# Interface mutations in a minibinder designed against SdhE

Target, the FAD assembly factor SdhE from Alphaproteobacteria: MGNSKEKKIKKLIFRSMHRGTKEMDIILGNFANKYLHNFSDDELNEFATILEIPDDILFNWYMKKSNIPEIYKTKILKLIMNFKVAS

Starting design, a 75-residue minibinder: RLERVLRRARADRASDADVYFLIPFLVRRGAESENPDDEREVRRAAQNFYRAMDDARARRVAVRELVRVVERLRQ

Backbone model:
Amino acid sequence: MGNSKEKKIKKLIFRSMHRGTKEMDIILGNFANKYLHNFSDDELNEFATILEIPDDILFNWYMKKSNIPEIYKTKILKLIMNFKVAS
Amino acid sequence: RLERVLRRARADRASDADVYFLIPFLVRRGAESENPDDEREVRRAAQNFYRAMDDARARRVAVRELVRVVERLRQ
């Protein structure tokens, strides 16, 4: 049912907004609010896996301070890293 | 595929690709579990790996922890 997917989305949005660093709460929270309702279940599962990456690692990738290892360069991670909060 | 990954990991021979197979498996099983402590344990194990992955000794310890959680959640 669509309610199970909606519960998964709401949980992921909440987790995206409550990571503990201001920068990543803003980036991931806004991303999740904009995109997750249009994601397939597989894309939601990929997003859930990405949320387990620590904020300092994700933020260094987002700011291009370190290279993203090729094995991490999935469709959803690329979308996050190119996401512009003010746009 | 899981059994081969676990065999390599127990032998301290898990590649980065092996770990990227284990982590999504764990995330899914933790989210599906009726015990909320399982999802927290998965989160802790995954974050331990990401924080340890650049140090060979710490990485081996973190991968062994991932394997232990996989074995427990498989049952």

The site was a mostly helical surface of SdhE, where Ala48, Thr49, Ile53, Pro54, Ile71 and Tyr72 lay among charged residues such as Lys11, Arg15 and Glu52. The binder faced it with helices 2 and 3. Nothing was measured in the laboratory: every structure and outcome below is a computed prediction. Each variant was made from, and compared with, the best design so far, called the template.

## 1. F49A/Y50T

Both mutations removed aromatic rings from helix 3. Binder Phe49 had only grazed target Tyr72, whereas Tyr50 had lain against target Glu52, Ile53, Pro54 and Tyr72. The variant was predicted to be a far worse binder and was discarded. It could not be placed reliably on the target. Threonine is probably too short to cover the patch under Tyr50, although the loss of Phe49 may also have contributed.

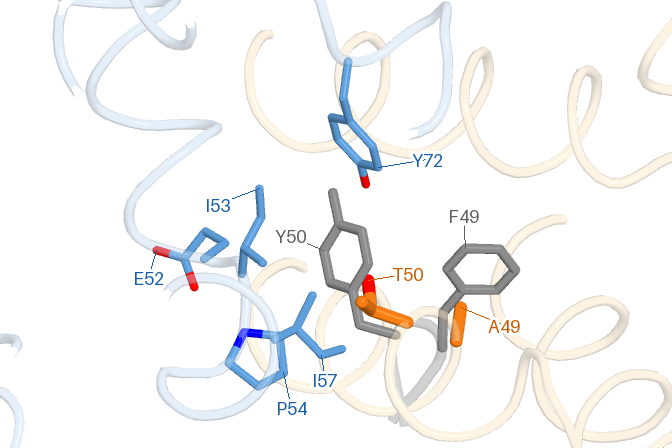
F49A/Y50T near target Glu52, Ile53, Pro54, Ile57 and Tyr72, with old side chains in gray, new ones in orange and target residues in blue. Here and below, any dashes link polar atoms that lie close in one sampled model; the text counts only contacts that most of the models share.

## 2. R43H

Binder Arg43, on helix 3, had formed a salt bridge with target Glu52 while sitting close to the like charge of target Arg15. Versus the starting design, R43H was predicted to be the stronger binder, and it became the template. His43 rested against Glu52 and hydrogen-bonded to it. Binder Ala46 also came into contact with Glu52, and Gln47 gained a hydrogen bond to that residue's backbone. The shorter, largely neutral histidine plausibly kept a polar link while easing repulsion from Arg15.

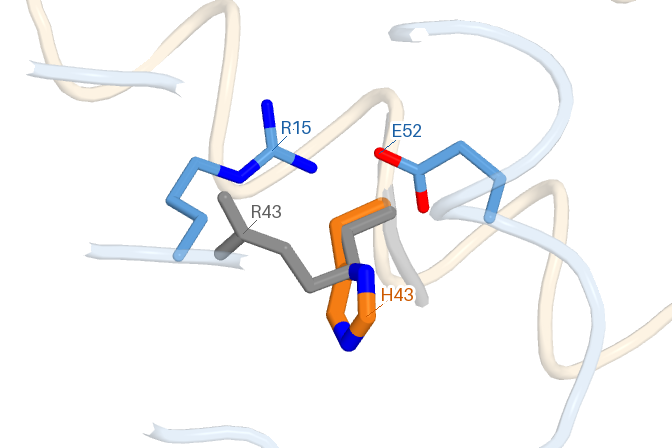
R43H beside target Arg15 and Glu52.

## 3. A17S/R28E

On helix 2, binder Ala17 had brushed target Ile71, and Arg28 had paired with target Asp42 and leaned on Asn45. With A17S/R28E, the target was expected to be held far more weakly, so neither mutation was kept. No dependable binding arrangement emerged. A glutamate facing Asp42 would turn attraction into repulsion, a likely cause, though its effect was not separated from that of Ser17.

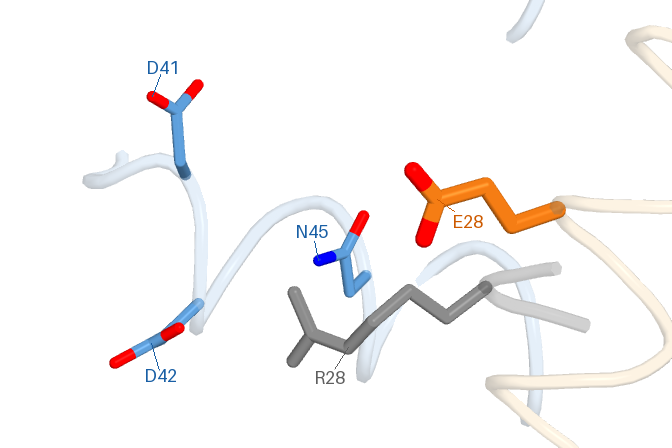
R28E near target Asp41, Asp42 and Asn45.

## 4. E39Q

Binder Glu39, on helix 3, had formed a salt bridge with target Lys11. Once E39Q was introduced, the predicted interaction weakened sharply, and the template was retained. The variant's position on the target became uncertain. Glutamine has nearly the shape of glutamate but no charge, which suggests that the charge pairing mattered here.

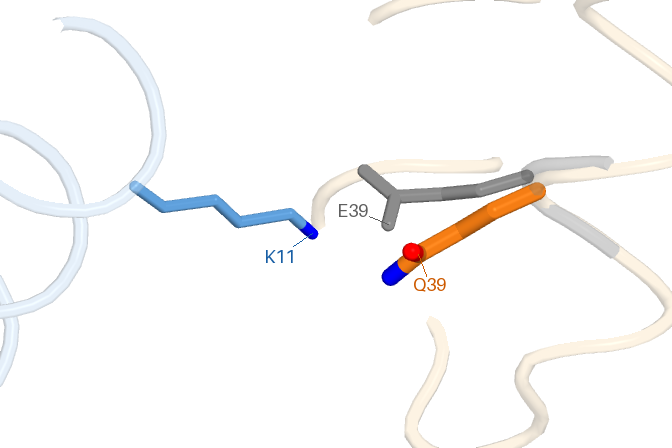
E39Q, laid onto the template's pose, beside target Lys11.

## 5. A17P/M53E

Binder Ala17 on helix 2 and Met53 on helix 3 had made only glancing contacts, with target Ile71 and Ile57 respectively. A17P/M53E was predicted to be a worse binder and was dropped. Pro17 settled against Ile71, while Glu53 made no consistent contact. A carboxylate is a poor neighbour for isoleucine, and proline can strain a helix, so either mutation could have been responsible.

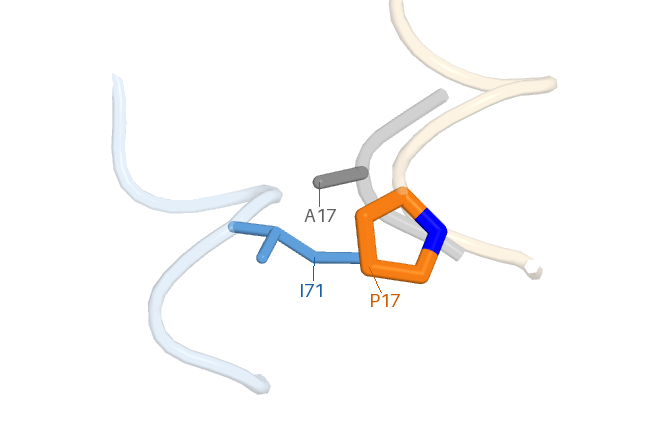
A17P beside target Ile71.

## 6. V27L

Binder Val27, on helix 2, had nestled against target Ala48 and Thr49. Against the template, V27L was predicted to be much the weaker binder and was set aside. It had no well-defined position on the target. Leucine is also hydrophobic but reaches further, and it may not have fitted where the two helices approached closely.

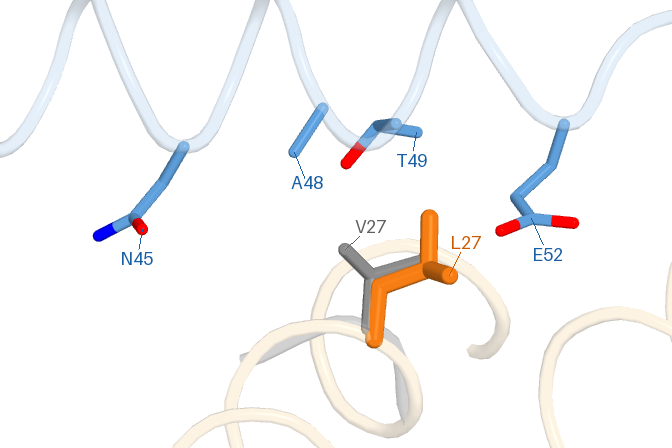
V27L, laid onto the template's pose, near target Asn45, Ala48, Thr49 and Glu52.

## 7. Y20L/R51Y

Binder Tyr20, on helix 2, had rested on target Ile71 and Tyr72. Arg51, on helix 3, had met target Pro54 and Asp56 in the starting design but had no persistent partner in the current template. With Y20L/R51Y, the target was expected to be held more tightly, and both mutations were carried forward. Leu20 preserved the contacts with Ile71 and Tyr72, while Tyr51 lay against Pro54 and Asp56 and hydrogen-bonded to the latter. Aromatic rings stack well on proline, making Tyr51 a plausible contributor, but neither mutation was tested alone.

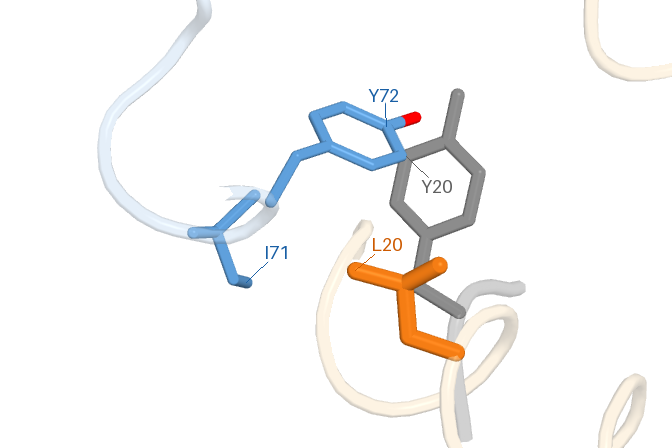
Y20L beside target Ile71 and Tyr72.

## 8. Y50A

Binder Tyr50 had spanned target Glu52, Ile53, Pro54 and Tyr72. Once it was cut back to alanine, the modelled interaction became far weaker, and the tyrosine stayed. Ala50 reached only Pro54. This single mutation indicated that the broad coverage given by the ring was important, and that its loss could have sufficed to explain variant 1.

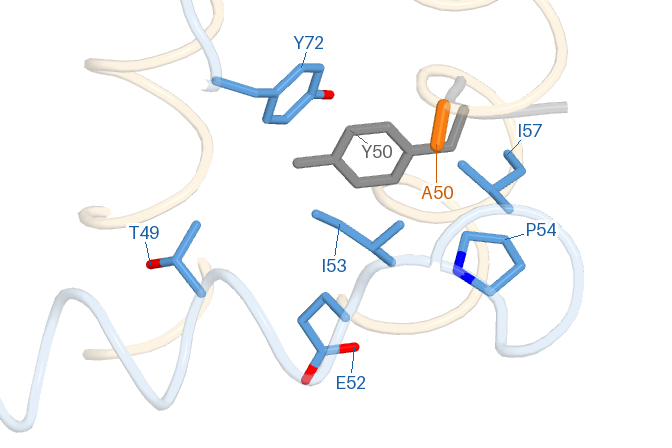
Y50A amid target Thr49, Glu52, Ile53, Pro54, Ile57 and Tyr72.

## 9. A46L

Binder Ala46, on helix 3, had touched target Glu52. A46L was predicted to be a neutral change and was not adopted. Leu46 met the same residue, and contacts appeared between binder Asp16 and target Ile71 and between binder Ile23 and target Thr49. There was apparently room for a larger side chain, but the added contacts brought no clear benefit.

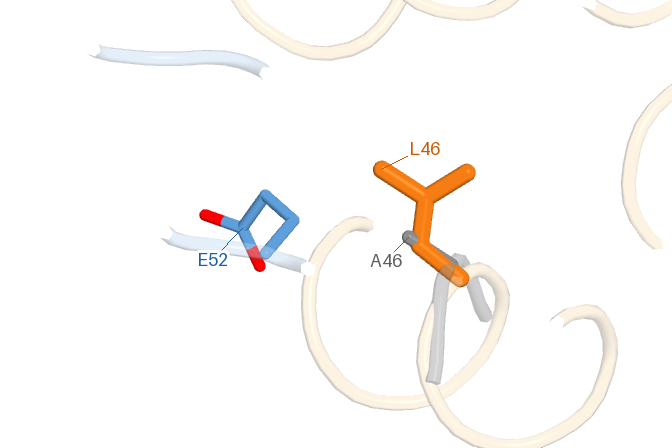
A46L beside target Glu52.

## 10. V27A

This mutation shortened binder Val27, the side chain set against target Ala48 and Thr49. Relative to the template, V27A was predicted to be a far weaker binder and was rejected. No trustworthy complex was obtained. Alanine probably left a gap. Together with V27L, the result suggested a tight size requirement that valine met.

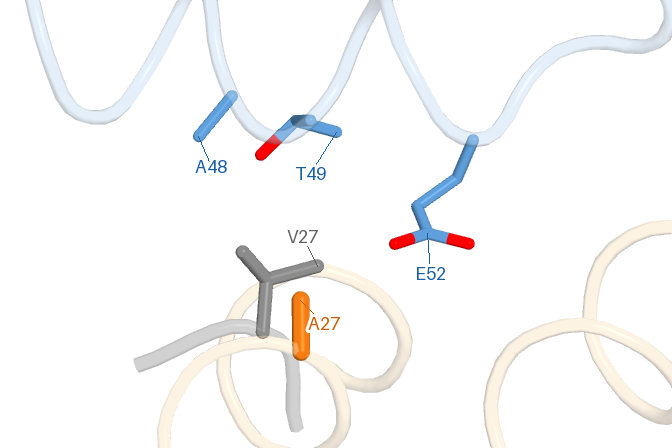
V27A near target Ala48, Thr49 and Glu52.

## 11. P24R

Binder Pro24, within helix 2, had contacted target Thr49. With P24R, the target was expected to be held far more tightly, and this variant became the template. Arg24 kept the Thr49 contact and added a salt bridge to target Glu46. Its long aliphatic stem and charged tip appeared to suit a threonine with an acid nearby. Replacing proline may also have steadied the helix.

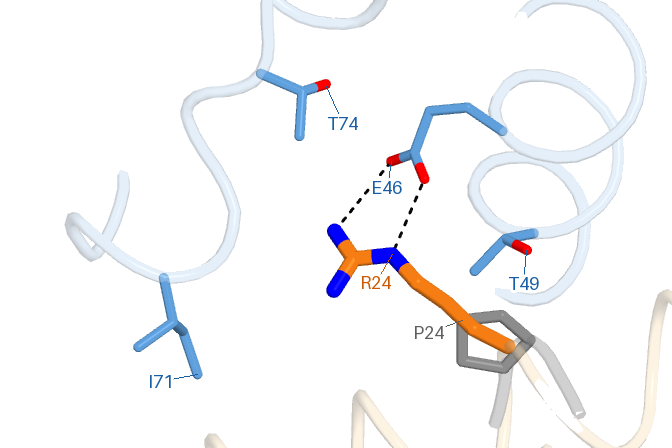
P24R near target Glu46, Thr49, Ile71 and Thr74.

## 12. R28I

Binder Arg28 had formed a salt bridge with target Asp42. After R28I, the predicted strength of the interaction was about the same, and the template stood. Ile28 leaned on target Asn45, and binder Asp16 reached target Ile71, but Arg24 lost its contacts with target Glu46 and Thr49. The contacts did not readily explain why these losses cost so little.

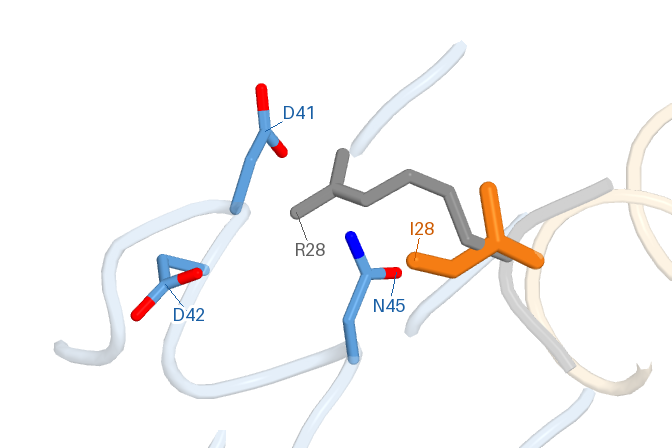
R28I near target Asp41, Asp42 and Asn45.

## 13. L20P/E39R

In this template, binder Leu20 touched target Tyr72, and Glu39 formed salt bridges with both target Lys11 and Arg15. L20P/E39R was predicted to be a worse binder and was not kept. Pro20 contacted Ile71 and Tyr72, while Arg39 sat near the like-charged Arg15 and paired instead with target Glu52. Losing the acid was a likely cost, as with E39Q, perhaps softened here by the new salt bridge. Proline in helix 2 may have contributed as well.

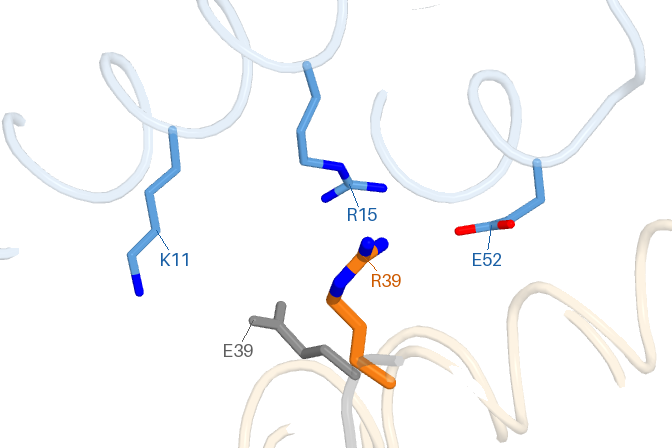
E39R near target Lys11, Arg15 and Glu52.

## 14. L20Y/H43R

These mutations restored two starting residues. Binder Leu20 had contacted target Tyr72, and His43 had been hydrogen-bonded to target Glu52. Compared with the template, L20Y/H43R was predicted to be about as good a binder, so Leu20 and His43 remained.

Tyr20 lay against target Glu46, Thr49 and Tyr72 and hydrogen-bonded to Glu46, while binder Arg24 lost its contact with Thr49. Arg43 regained both its salt bridge to Glu52 and its proximity to Arg15. The added tyrosine contacts may have offset the returning repulsion, or histidine may simply have mattered less in this template.

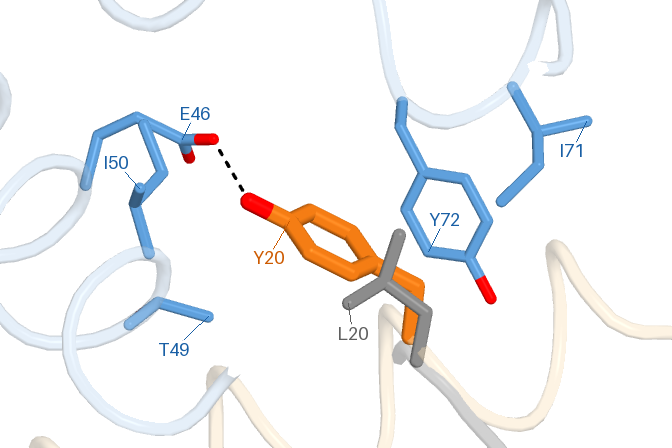
L20Y amid target Glu46, Thr49, Ile50, Ile71 and Tyr72.

## 15. R28Q

This mutation placed a neutral amide where binder Arg28 had paired with target Asp42. With R28Q, the target was expected to be held about as tightly as before, and the template was unchanged. Gln28 only skimmed target Asn45. As with R28I, the salt bridge seemed dispensable in this template. The decline in variant 3 therefore more likely reflected the added negative charge, Ser17, or the earlier template's greater reliance on Arg28.

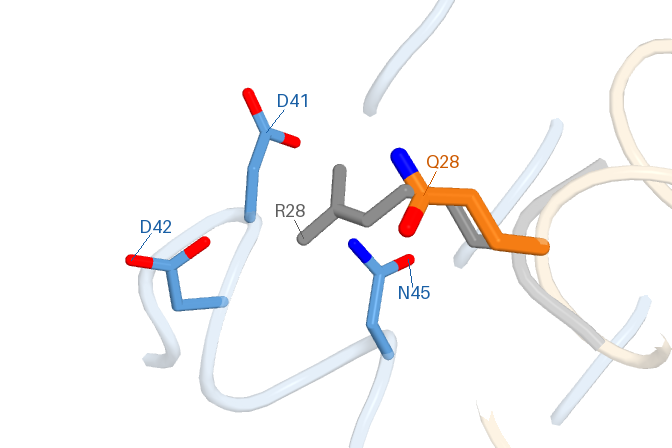
R28Q near target Asp41, Asp42 and Asn45.

## 16. R24M/Y51L

Binder Arg24 had engaged target Glu46 and Thr49, and Tyr51 had rested on target Pro54. Once R24M/Y51L was introduced, the computed interaction weakened, and both mutations were discarded. Met24 made only slight contact with Thr49, and Leu51 found no lasting partner. Methionine cannot form a salt bridge and leucine lacks a flat ring, so both were plausible costs, but their shares could not be separated.

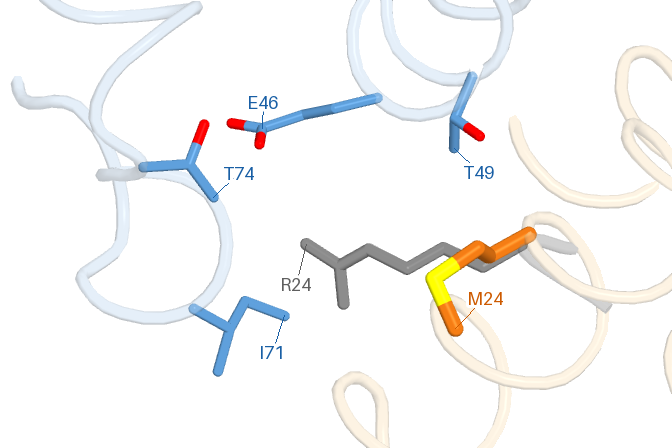
R24M near target Glu46, Thr49, Ile71 and Thr74.

## The best design

The best design was variant 11, which carried Y20L/P24R/R43H/R51Y. Its interface was modelled with confidence, and it was predicted to bind far better than the starting design.

Final sequence: RLERVLRRARADRASDADVLFLIRFLVRRGAESENPDDEREVHRAAQNFYYAMDDARARRVAVRELVRVVERLRQ

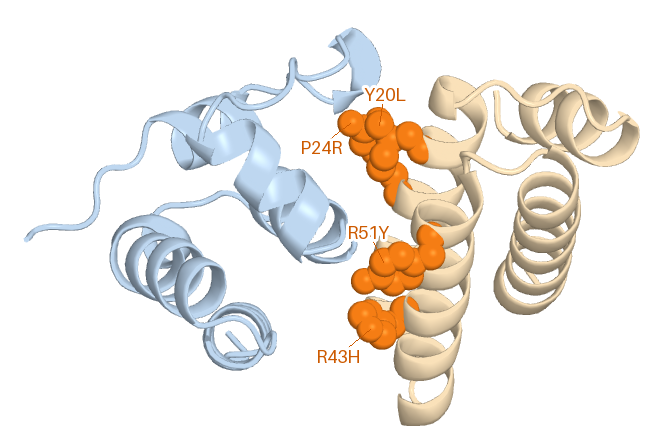
The whole final complex, with the target in pale blue, the binder in pale orange and the side chains that differ from the start as orange spheres.

## What the predictions favored against SdhE

The predictions favored an interface built on binder Tyr50, whose ring covered target Glu52, Ile53, Pro54 and Tyr72, and on Val27, closely fitted to target Ala48 and Thr49. Charge pairing supported these contacts, with an acid at binder position 39 facing target Lys11 and Arg15, and an arginine at position 24 reaching target Glu46.

Histidine at binder position 43, hydrogen-bonded to target Glu52, was favored over arginine when changed alone. Tyrosine at position 51, against target Pro54, was also favored, though only on evidence from paired mutations. Other binder positions were more permissive: 20 accepted leucine or tyrosine, 46 accepted alanine or leucine, and 28 accepted arginine, isoleucine or glutamine.

The clearest changes to avoid were shrinking Tyr50, making position 27 larger or smaller, and removing the negative charge at position 39. Acids at binder positions 28 and 53 and prolines at 17 and 20 also appeared in variants with weaker predicted binding, but none was tested alone.